The surface this nanobody covers on its target, a DUF1330 domain-containing protein from Rhodobacterales, runs from a helical face across neighbouring strands and a loop. The helical part mixes hydrophobic and acidic side chains, while the strands contribute arginines and a methionine. None of these binders has been made or tested, so structures and outcomes alike are computed.

Target sequence: MEDEFGQSFVNSPPFHRDGPKRGYWVISIRILDEARYFTYLEAAIDAIDSLGGRMVIRSPEVIVGVGTPKPRLVVVEFGSLADAQKAFEDIAQQTAMLLYEGIAEYDLAIVEGYDDFG

Starting binder: QVQLQESGGGVVGPGGSLRLACAFSGRILPNDDLAWFRQTPGEERDFVAAITWSGGRTSYGDFVEGRFTITRDNAKNTVNLQMNFLKPEDTADYYCAAIAFDGSGRPGFYWGQGTQVTVSS

The two are predicted to dock like this:
């Protein structure tokens, strides 16, 4: 039994993306100095692109379900967990400047994707 | 690809007003940002204002001091900058920018060609 896209509802496996599991940066941001943040944003975008990162979520304002999450969320995808770790090592000094200069507070977690049964 | 074109620049006396417009084409999503920057020769670009395309958030550079207002017009695919109480130090090239992503998630920072604002002293 298949839907219009050739998938079976009863025997369909969970969503599965072929290939190795991806790596992710999950970044929660509170902007402290908006003018300086937007001034640095082009360089940050260029750095992420040069490291092979792809934006899969960019939310300038989150909807809070419970708790006190930071108001902005960005998720960047890399080819693997190792790629995400290496990419962070390559830019860690640059991104630390944003914290040191008081431009933004952020939490950056590096995680592996939950593929089908990973 | 996002393309941006500014208009509305010109010459005005101190205390005067100008309204800049930025027309854009290409893919802009509600969470993308449209922004204005300005630049004087030999200096880095300064942030002027930003708005999410949804219109939910606006931001301004400190030097704006409440004198400028950024707005969007979805029907015309434009973002506008109303500039009031202009000072000679506001003289600059003003650039529209978009912070957007292509269909593969590749981030991009797109620039217009600029429009000159001169506040005569």
């Amino acid at each position: 039994m298949e839907d219009e896209f050739g998938q079976s509802f009863v025997n369909s496996p969970p969503f599965h993306r072929d290939g190795p599991k991806r790596g992710y940066w999950v970044i929660s941001i509170r902007i402290l100095d908006e003018a300086r943040y937007f001034t640095y944003l082009e360089a940050a975008i260029d750095a992420i692109d040069s490291l092979g990162g792809r934006m899969v979520i960019r939310s300038p304002e989150v909807i809070v379900g419970v708790g006190t999450p930071k108001p902005r969320l960005v998720v960047v995808e890399f080819g693997s967990l190792a790629d995400a770790q290496k990419a962070f090592e390559d830019i860690a000094q640059q991104t630390a400047m944003l914290l040191y200069e008081g431009i933004a507070e952020y939490d950056l977690a590096i995680v592996e994707g939950y593929d089908d049964f990973g | 690809q996002v393309q941006l074109q500014e208009s509305g620049g010109g010459v005005v006396g101190p205390g005067g007003s100008l309204r800049l417009a930025c027309a854009f084409s290409g893919r802009i999503l509600p969470n993308d940002d449209l922004a204005w920057f300005r630049q004087t020769p030999g200096e880095e670009r300064d942030f002027v204002a930003a708005i999410t395309w949804s219109g939910g958030r606006t931001s301004y550079g400190d030097f704006v001091e409440g004198r400028f207002t950024i707005t969007r017009d979805n029907a015309k695919n434009t973002v506008n900058l109303q500039m009031n109480f202009l000072k000679p130090e506001d003289t600059a090239d003003y650039y529209c920018a978009a912070i957007a992503f292509d269909g593969s998630g590749r981030p991009g920072f797109y620039w217009g060609q600029g429009t000159q604002v001169t506040v005569s002293s």

Residues are numbered sequentially along each chain, without an antibody numbering scheme. Each step makes substitutions in the working design, the best binder so far.

## Step 1: I99V

The binder's I99, in CDR3, rests against target F38 and L41. Shortening it to valine moves predicted binding neither up nor down. V99 touches target I45 and R58 instead, so one set of contacts may compensate for the other. The working design keeps I99.

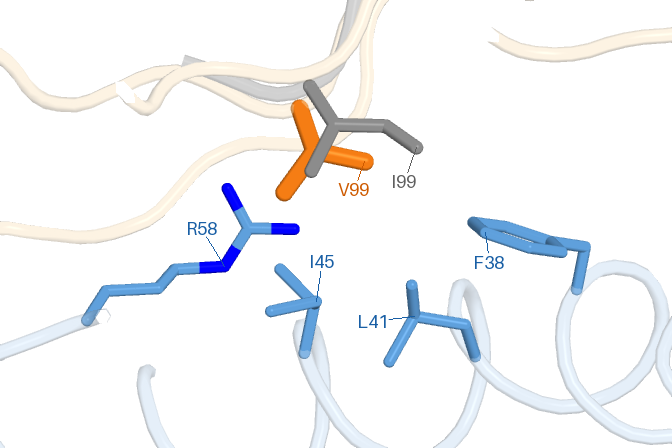
I99V near target F38, L41, I45 and R58, with the old side chain gray, the new one orange and target residues blue. Each close-up shows one of several predicted models, with close polar atoms joined by dashes; the discussion ignores those that don't recur across predictions.

## Step 2: R57S+S59Y

In CDR2, R57 forms a salt bridge with target E61 but sits near the target's positive R72, while S59 hydrogen-bonds to target E34. With R57S+S59Y, the binder is predicted to bind more readily, and both substitutions join the working design.

S57 hydrogen-bonds to target E61, and Y59 lies against target E34 and F38 while hydrogen-bonding to R72. Binder D33 also gains a salt bridge to target R72, and the backbone of binder Y60 bonds to target E34. Relieved repulsion and added aromatic packing could both help, though their shares cannot be separated.

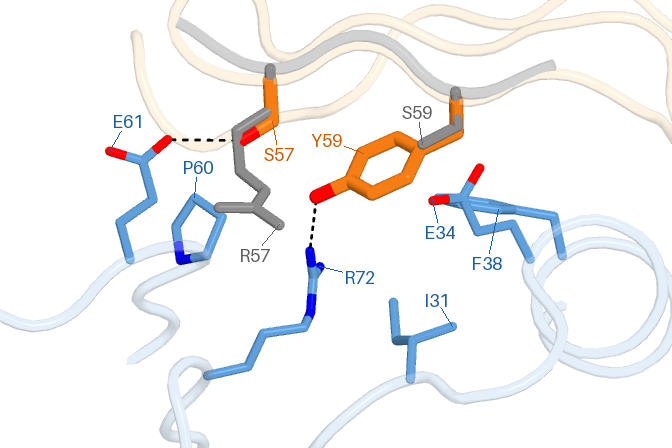
R57S+S59Y with target I31, E34, F38, P60, E61 and R72.

## Step 3: I99F+F109Y

Both CDR3 residues meet the helical face: I99 touches target F38 and L41, and F109 touches target L41 and E42. Introducing I99F+F109Y sharply decreases predicted affinity, so neither is kept.

F99 shifts to target I45 and R58, and Y109 retains only target E42. Elsewhere, CDR3 loses contacts with target M55 and D49, although CDR2 gains bonds to target E61. Added bulk or polarity may be unsettling CDR3.

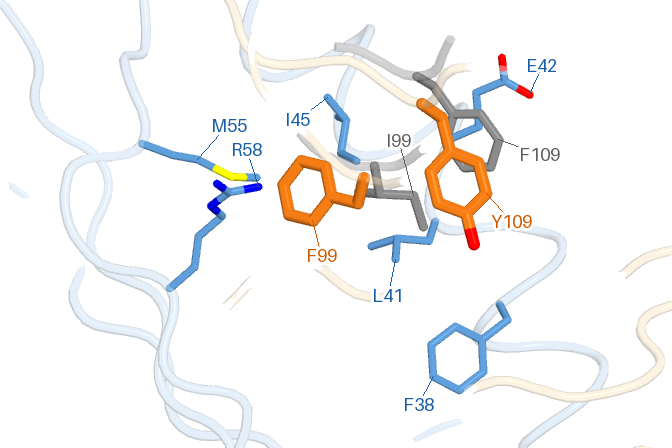
I99F+F109Y with target F38, L41, E42, I45, M55 and R58.

## Step 4: F109Y

Here F109Y comes alone, adding a hydroxyl to the ring that lies against target L41 and E42. The prediction is a large loss of binding, and F109 stays. The variant cannot be placed reliably, so its contacts are unknown. The hydroxyl may be hard to accommodate beside the target's leucine, and this substitution could account for the previous loss without I99F.

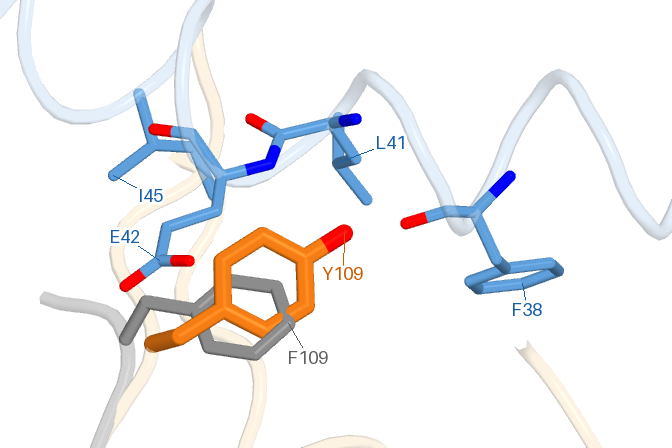
F109Y laid onto the earlier design's pose, beside target F38, L41, E42 and I45.

## Step 5: F101Y

F101, in CDR3, leans on the target's strand residues M55 and R58. Changing it to tyrosine sends predicted binding downward, and the substitution is dropped. Y101 trades that packing for a hydrogen bond to the backbone of target M55, and binder W111 loses its packing against target E42. The new bond probably does not repay the lost nonpolar contact.

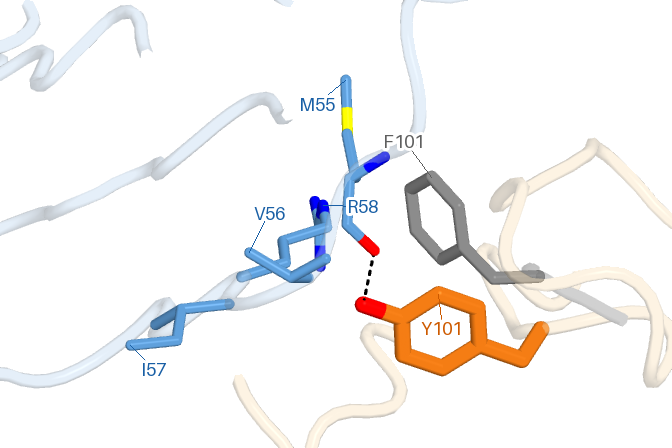
F101Y alongside target M55, V56, I57 and R58.

## Step 6: A50S

The methyl group of A50, in CDR2, sits against target F38. With serine there, the binder is expected to bind far less readily, so alanine remains. S50 hardly reaches the ring. Even a small polar group seems poorly suited to this hydrophobic spot, where it would have to shed water for little return.

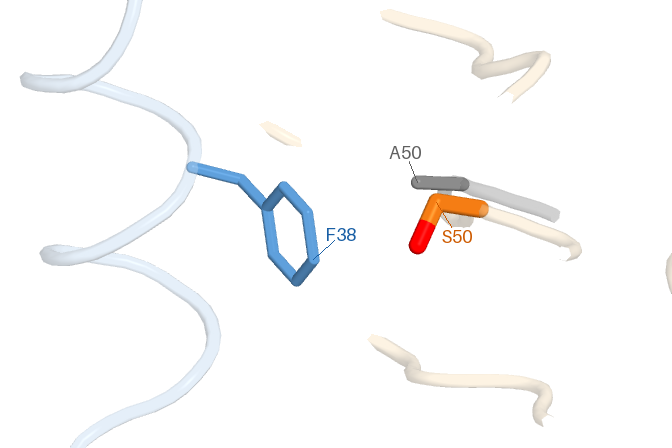
A50S next to target F38.

## Step 7: D33V

The binder's D33, in CDR1, forms salt bridges with target R58 and R72. Introducing valine greatly decreases modelled affinity, and the working design is unchanged. V33 only grazes target F38 and R58, and CDR3 loses packing against target D49. Binder D32 picks up a bridge to target R58, but apparently cannot replace an acid that serves both arginines.

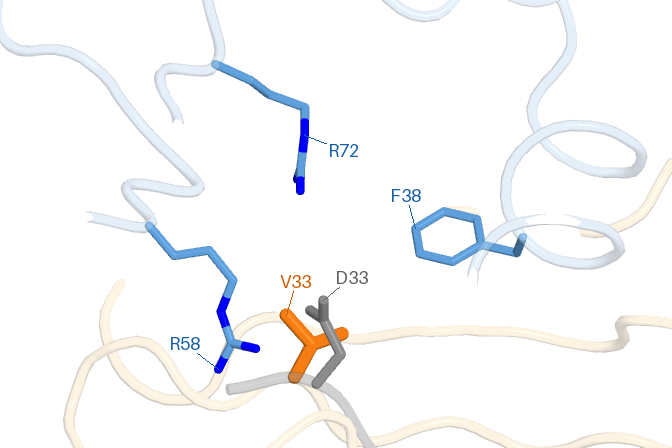
D33V with target F38, R58 and R72.

## Step 8: S104D

S104, in CDR3, has only a glancing contact with target R54. The computed verdict on aspartate here is essentially no change, and serine stays. D104 is just as loosely engaged, while binder R106 loses its packing against target D49. An opposite charge nearby seems to offer little when no salt bridge forms.

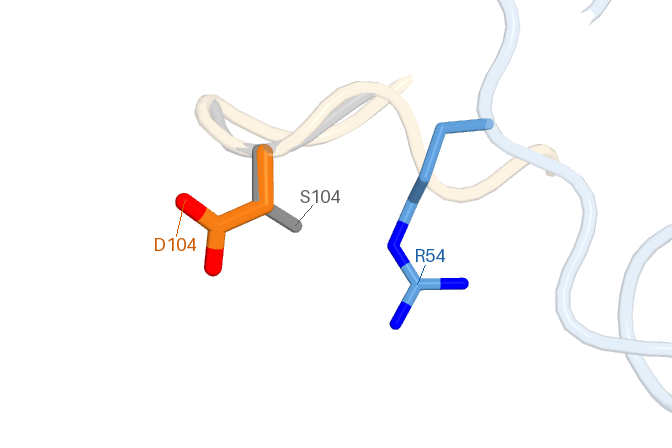
S104D near target R54.

## Step 9: F109N

This substitution swaps the binder's ring against target L41 and E42 for a small polar amide. Predicted binding falls steeply, so F109 is retained. No trustworthy pose emerges to explain the fall. Taken with tyrosine, however, asparagine suggests that this position prefers a wholly nonpolar side chain.

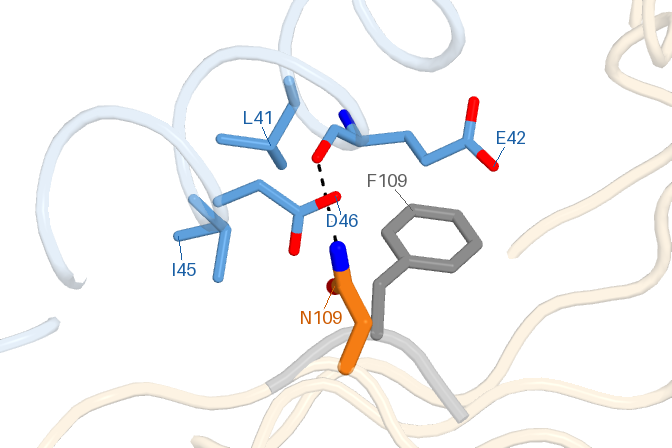
F109N with target L41, E42, I45 and D46.

## Step 10: T52V

T52, in CDR2, touches P60 in the target's loop. Carrying the similarly shaped valine, the binder is predicted to bind about as before, and threonine stays. V52 still touches target P60, though binder G105 loses its backbone hydrogen bond to target M55. Shape seems to matter more here than the hydroxyl.

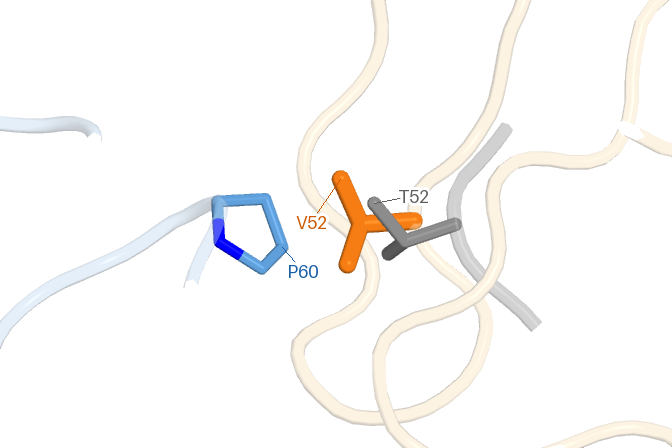
T52V beside target P60.

## Step 11: T52R

The same threonine against target P60 now becomes a long, positive arginine. Introducing T52R strongly decreases predicted affinity, and it is set aside. R52 preserves the proline contact but brings its charge close to target R58 and R72. Repulsion is the likely cost, one that neutral valine avoids.

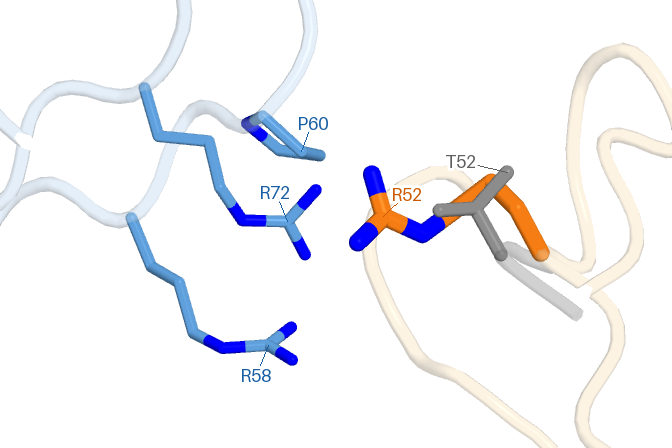
T52R with target R58, P60 and R72.

## Step 12: P107V

P107, in CDR3, sits against the target's helical residues I45 and D49. The prediction for valine is a gain in binding, and V107 enters the working design.

V107 contacts target M55 instead, and its neighbours rearrange. Binder F109 reaches target I45, binder I99 moves from target L41 to R58, and binder F101 leaves target M55 and R58. Removing proline's backbone constraint may let the loop settle into a better overall fit.

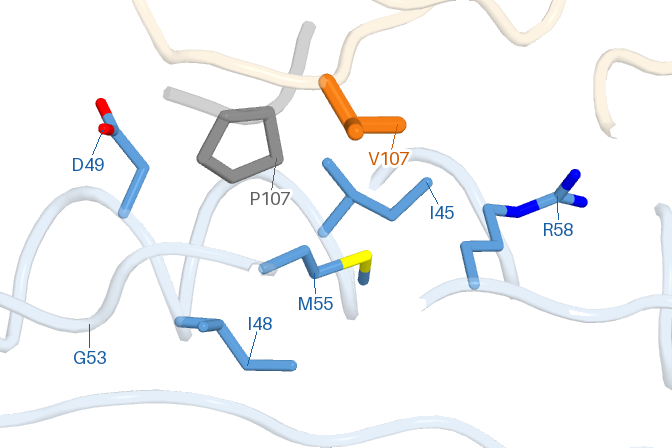
P107V among target I45, I48, D49, G53, M55 and R58.

## Step 13: Y59R

The binder's Y59 now lies against target I31, E34 and F38 and hydrogen-bonds to R72. With arginine in its place, the binder is expected to bind much less readily, so tyrosine stays.

R59 makes a salt bridge with target E34, but leaves target I31 and puts positive charge beside target R72. The backbone bond from binder Y60 to target E34 also disappears. Those costs appear to outweigh the new bridge.

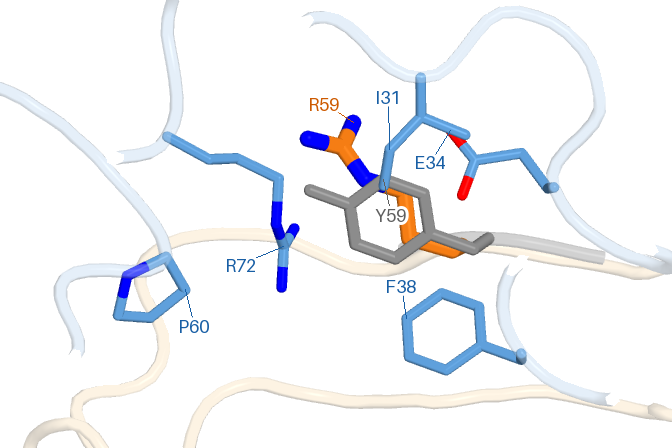
Y59R with target I31, E34, F38, P60 and R72.

## Step 14: D33E

Binder D33 pairs with target R58 and R72, and glutamate offers the same charge on a longer side chain. Introducing it increases predicted affinity, and E33 is carried forward. It keeps both salt bridges and adds packing against target F38 and P60, while binder I99 returns from target R58 to L41. The extra length plausibly fills space without sacrificing the charge pairing.

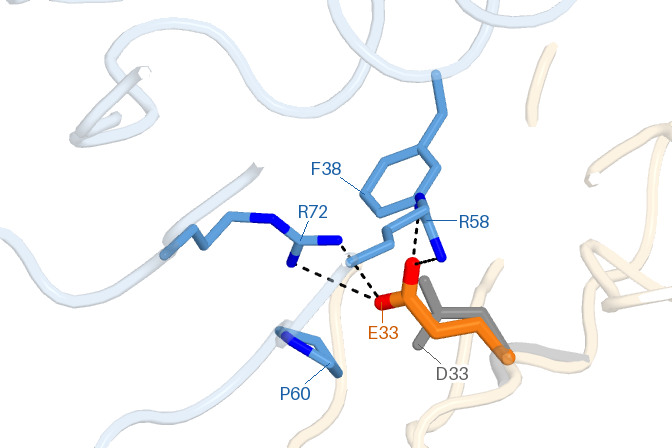
D33E with target F38, R58, P60 and R72.

## Step 15: R106M

R106, in CDR3, lies against target D49 and forms a salt bridge with it. The computed result for methionine is a large loss of binding, and arginine is retained. The variant's pose is too uncertain to read contacts from. Since methionine is uncharged, losing the salt bridge is a reasonable guess at the cause.

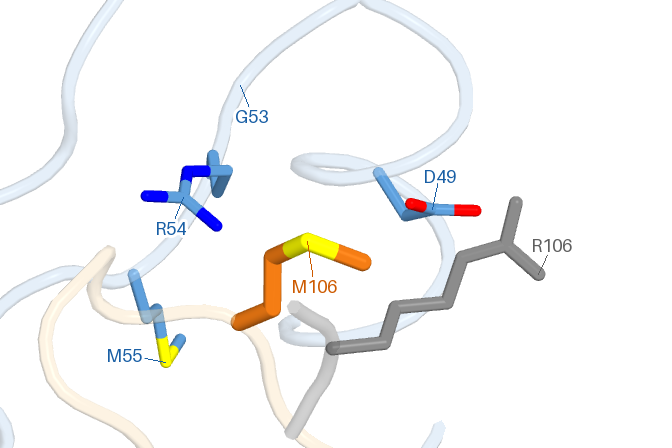
R106M laid onto the earlier design's pose, near target D49, G53, R54 and M55.

## Step 16: E33N+I99M

Binder E33 bridges target R58 and R72 and touches F38 and P60, while binder I99 meets target F38 and L41. With E33N+I99M, predicted binding moves sharply downward, and the pair is discarded.

The modelled binder adopts a different pose. N33 contacts target E89, I91 and Q94, and M99 contacts target F88, Q94, M97 and L98. Losing the acid may undermine the original site, but neither substitution is tried alone.

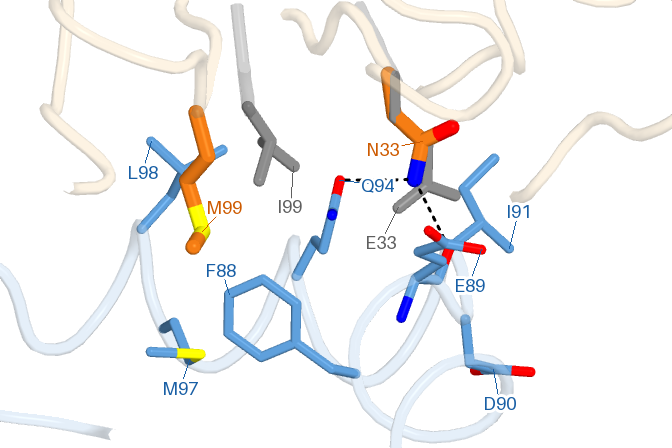
E33N+I99M with the old binder laid onto the new pose, near target F88, E89, I91, Q94, M97 and L98.

## Step 17: E33T

This time the binder's glutamate, paired with target R58 and R72, changes alone to a short, neutral threonine. The binder is now predicted to bind far less readily, so E33 stays. T33 hydrogen-bonds to target R58, as does binder N31, but the salt bridges and glutamate's packing are gone. As with valine, the missing negative charge is the likely problem.

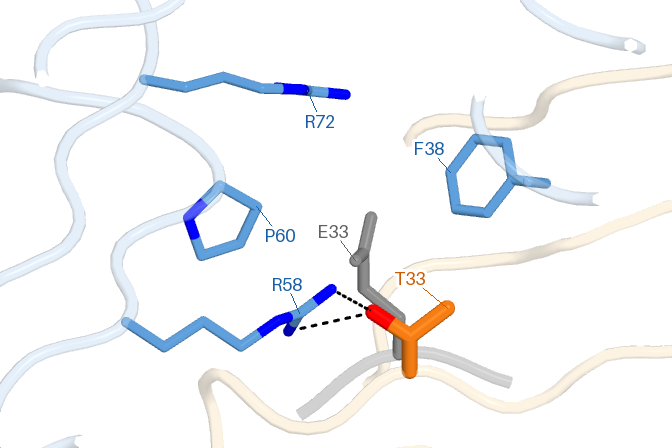
E33T with target F38, R58, P60 and R72.

## Step 18: G105L

In the working design, CDR3's G105 only brushes target R54. Introducing leucine leaves predicted affinity about the same, and glycine is kept. L105 makes no closer contact, suggesting that the extra bulk lies outside the packed interface.

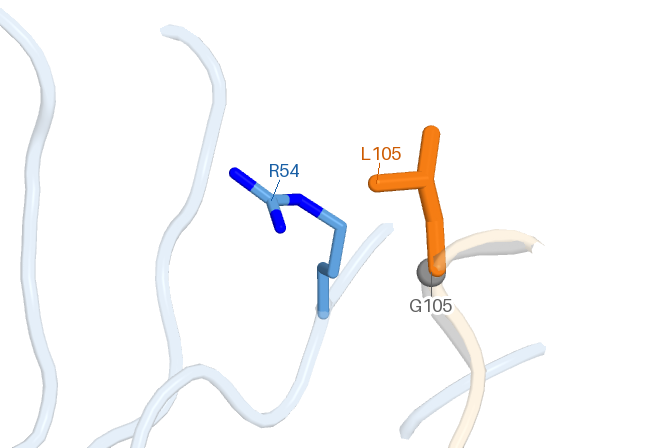
G105L near target R54.

## What this target wants

The best design overall carries D33E+R57S+S59Y+P107V. It is predicted to bind far better than the starting nanobody, and its interface is modelled with confidence.

Final binder: QVQLQESGGGVVGPGGSLRLACAFSGRILPNDELAWFRQTPGEERDFVAAITWSGGSTYYGDFVEGRFTITRDNAKNTVNLQMNFLKPEDTADYYCAAIAFDGSGRVGFYWGQGTQVTVSS

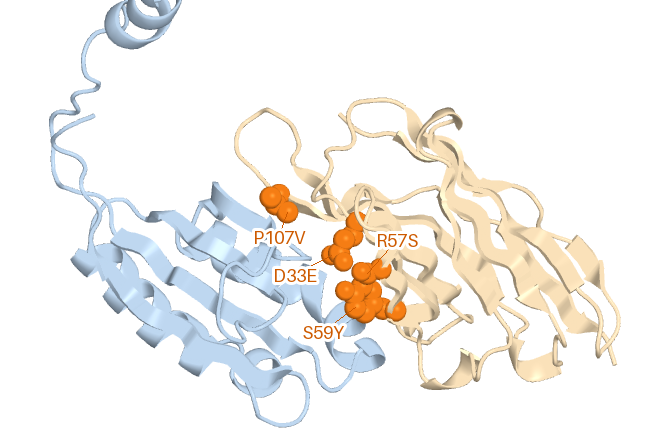
The whole final complex, with the target pale blue, the binder pale orange and side chains that differ from the start as orange spheres.

The predictions favor nonpolar cover for the target's helical face. Binder F37, F47, A50 and I99 gather around target F38, binder F109 spans target L41, E42 and I45, and binder V107 reaches M55 on the target's adjoining strand. Valine is tolerated at binder position 99.

Around that core, they favor matched charges and hydrogen bonds. Binder position 33 needs an acid, preferably glutamate, for target R58 and R72, while binder R106 suits target D49. In CDR2, S57 and Y59 together serve target E61, E34 and R72, and a compact, neutral residue at position 52 fits target P60.

The predictions argue against positive charge at binder positions 52 and 59, near the target's arginines, and against neutralizing positions 33 or 106. They also disfavor added polar groups at binder positions 50 and 109, and at 101 as tried before P107V. Positions 104 and 105 accept the substitutions tried, but gain nothing in predicted binding.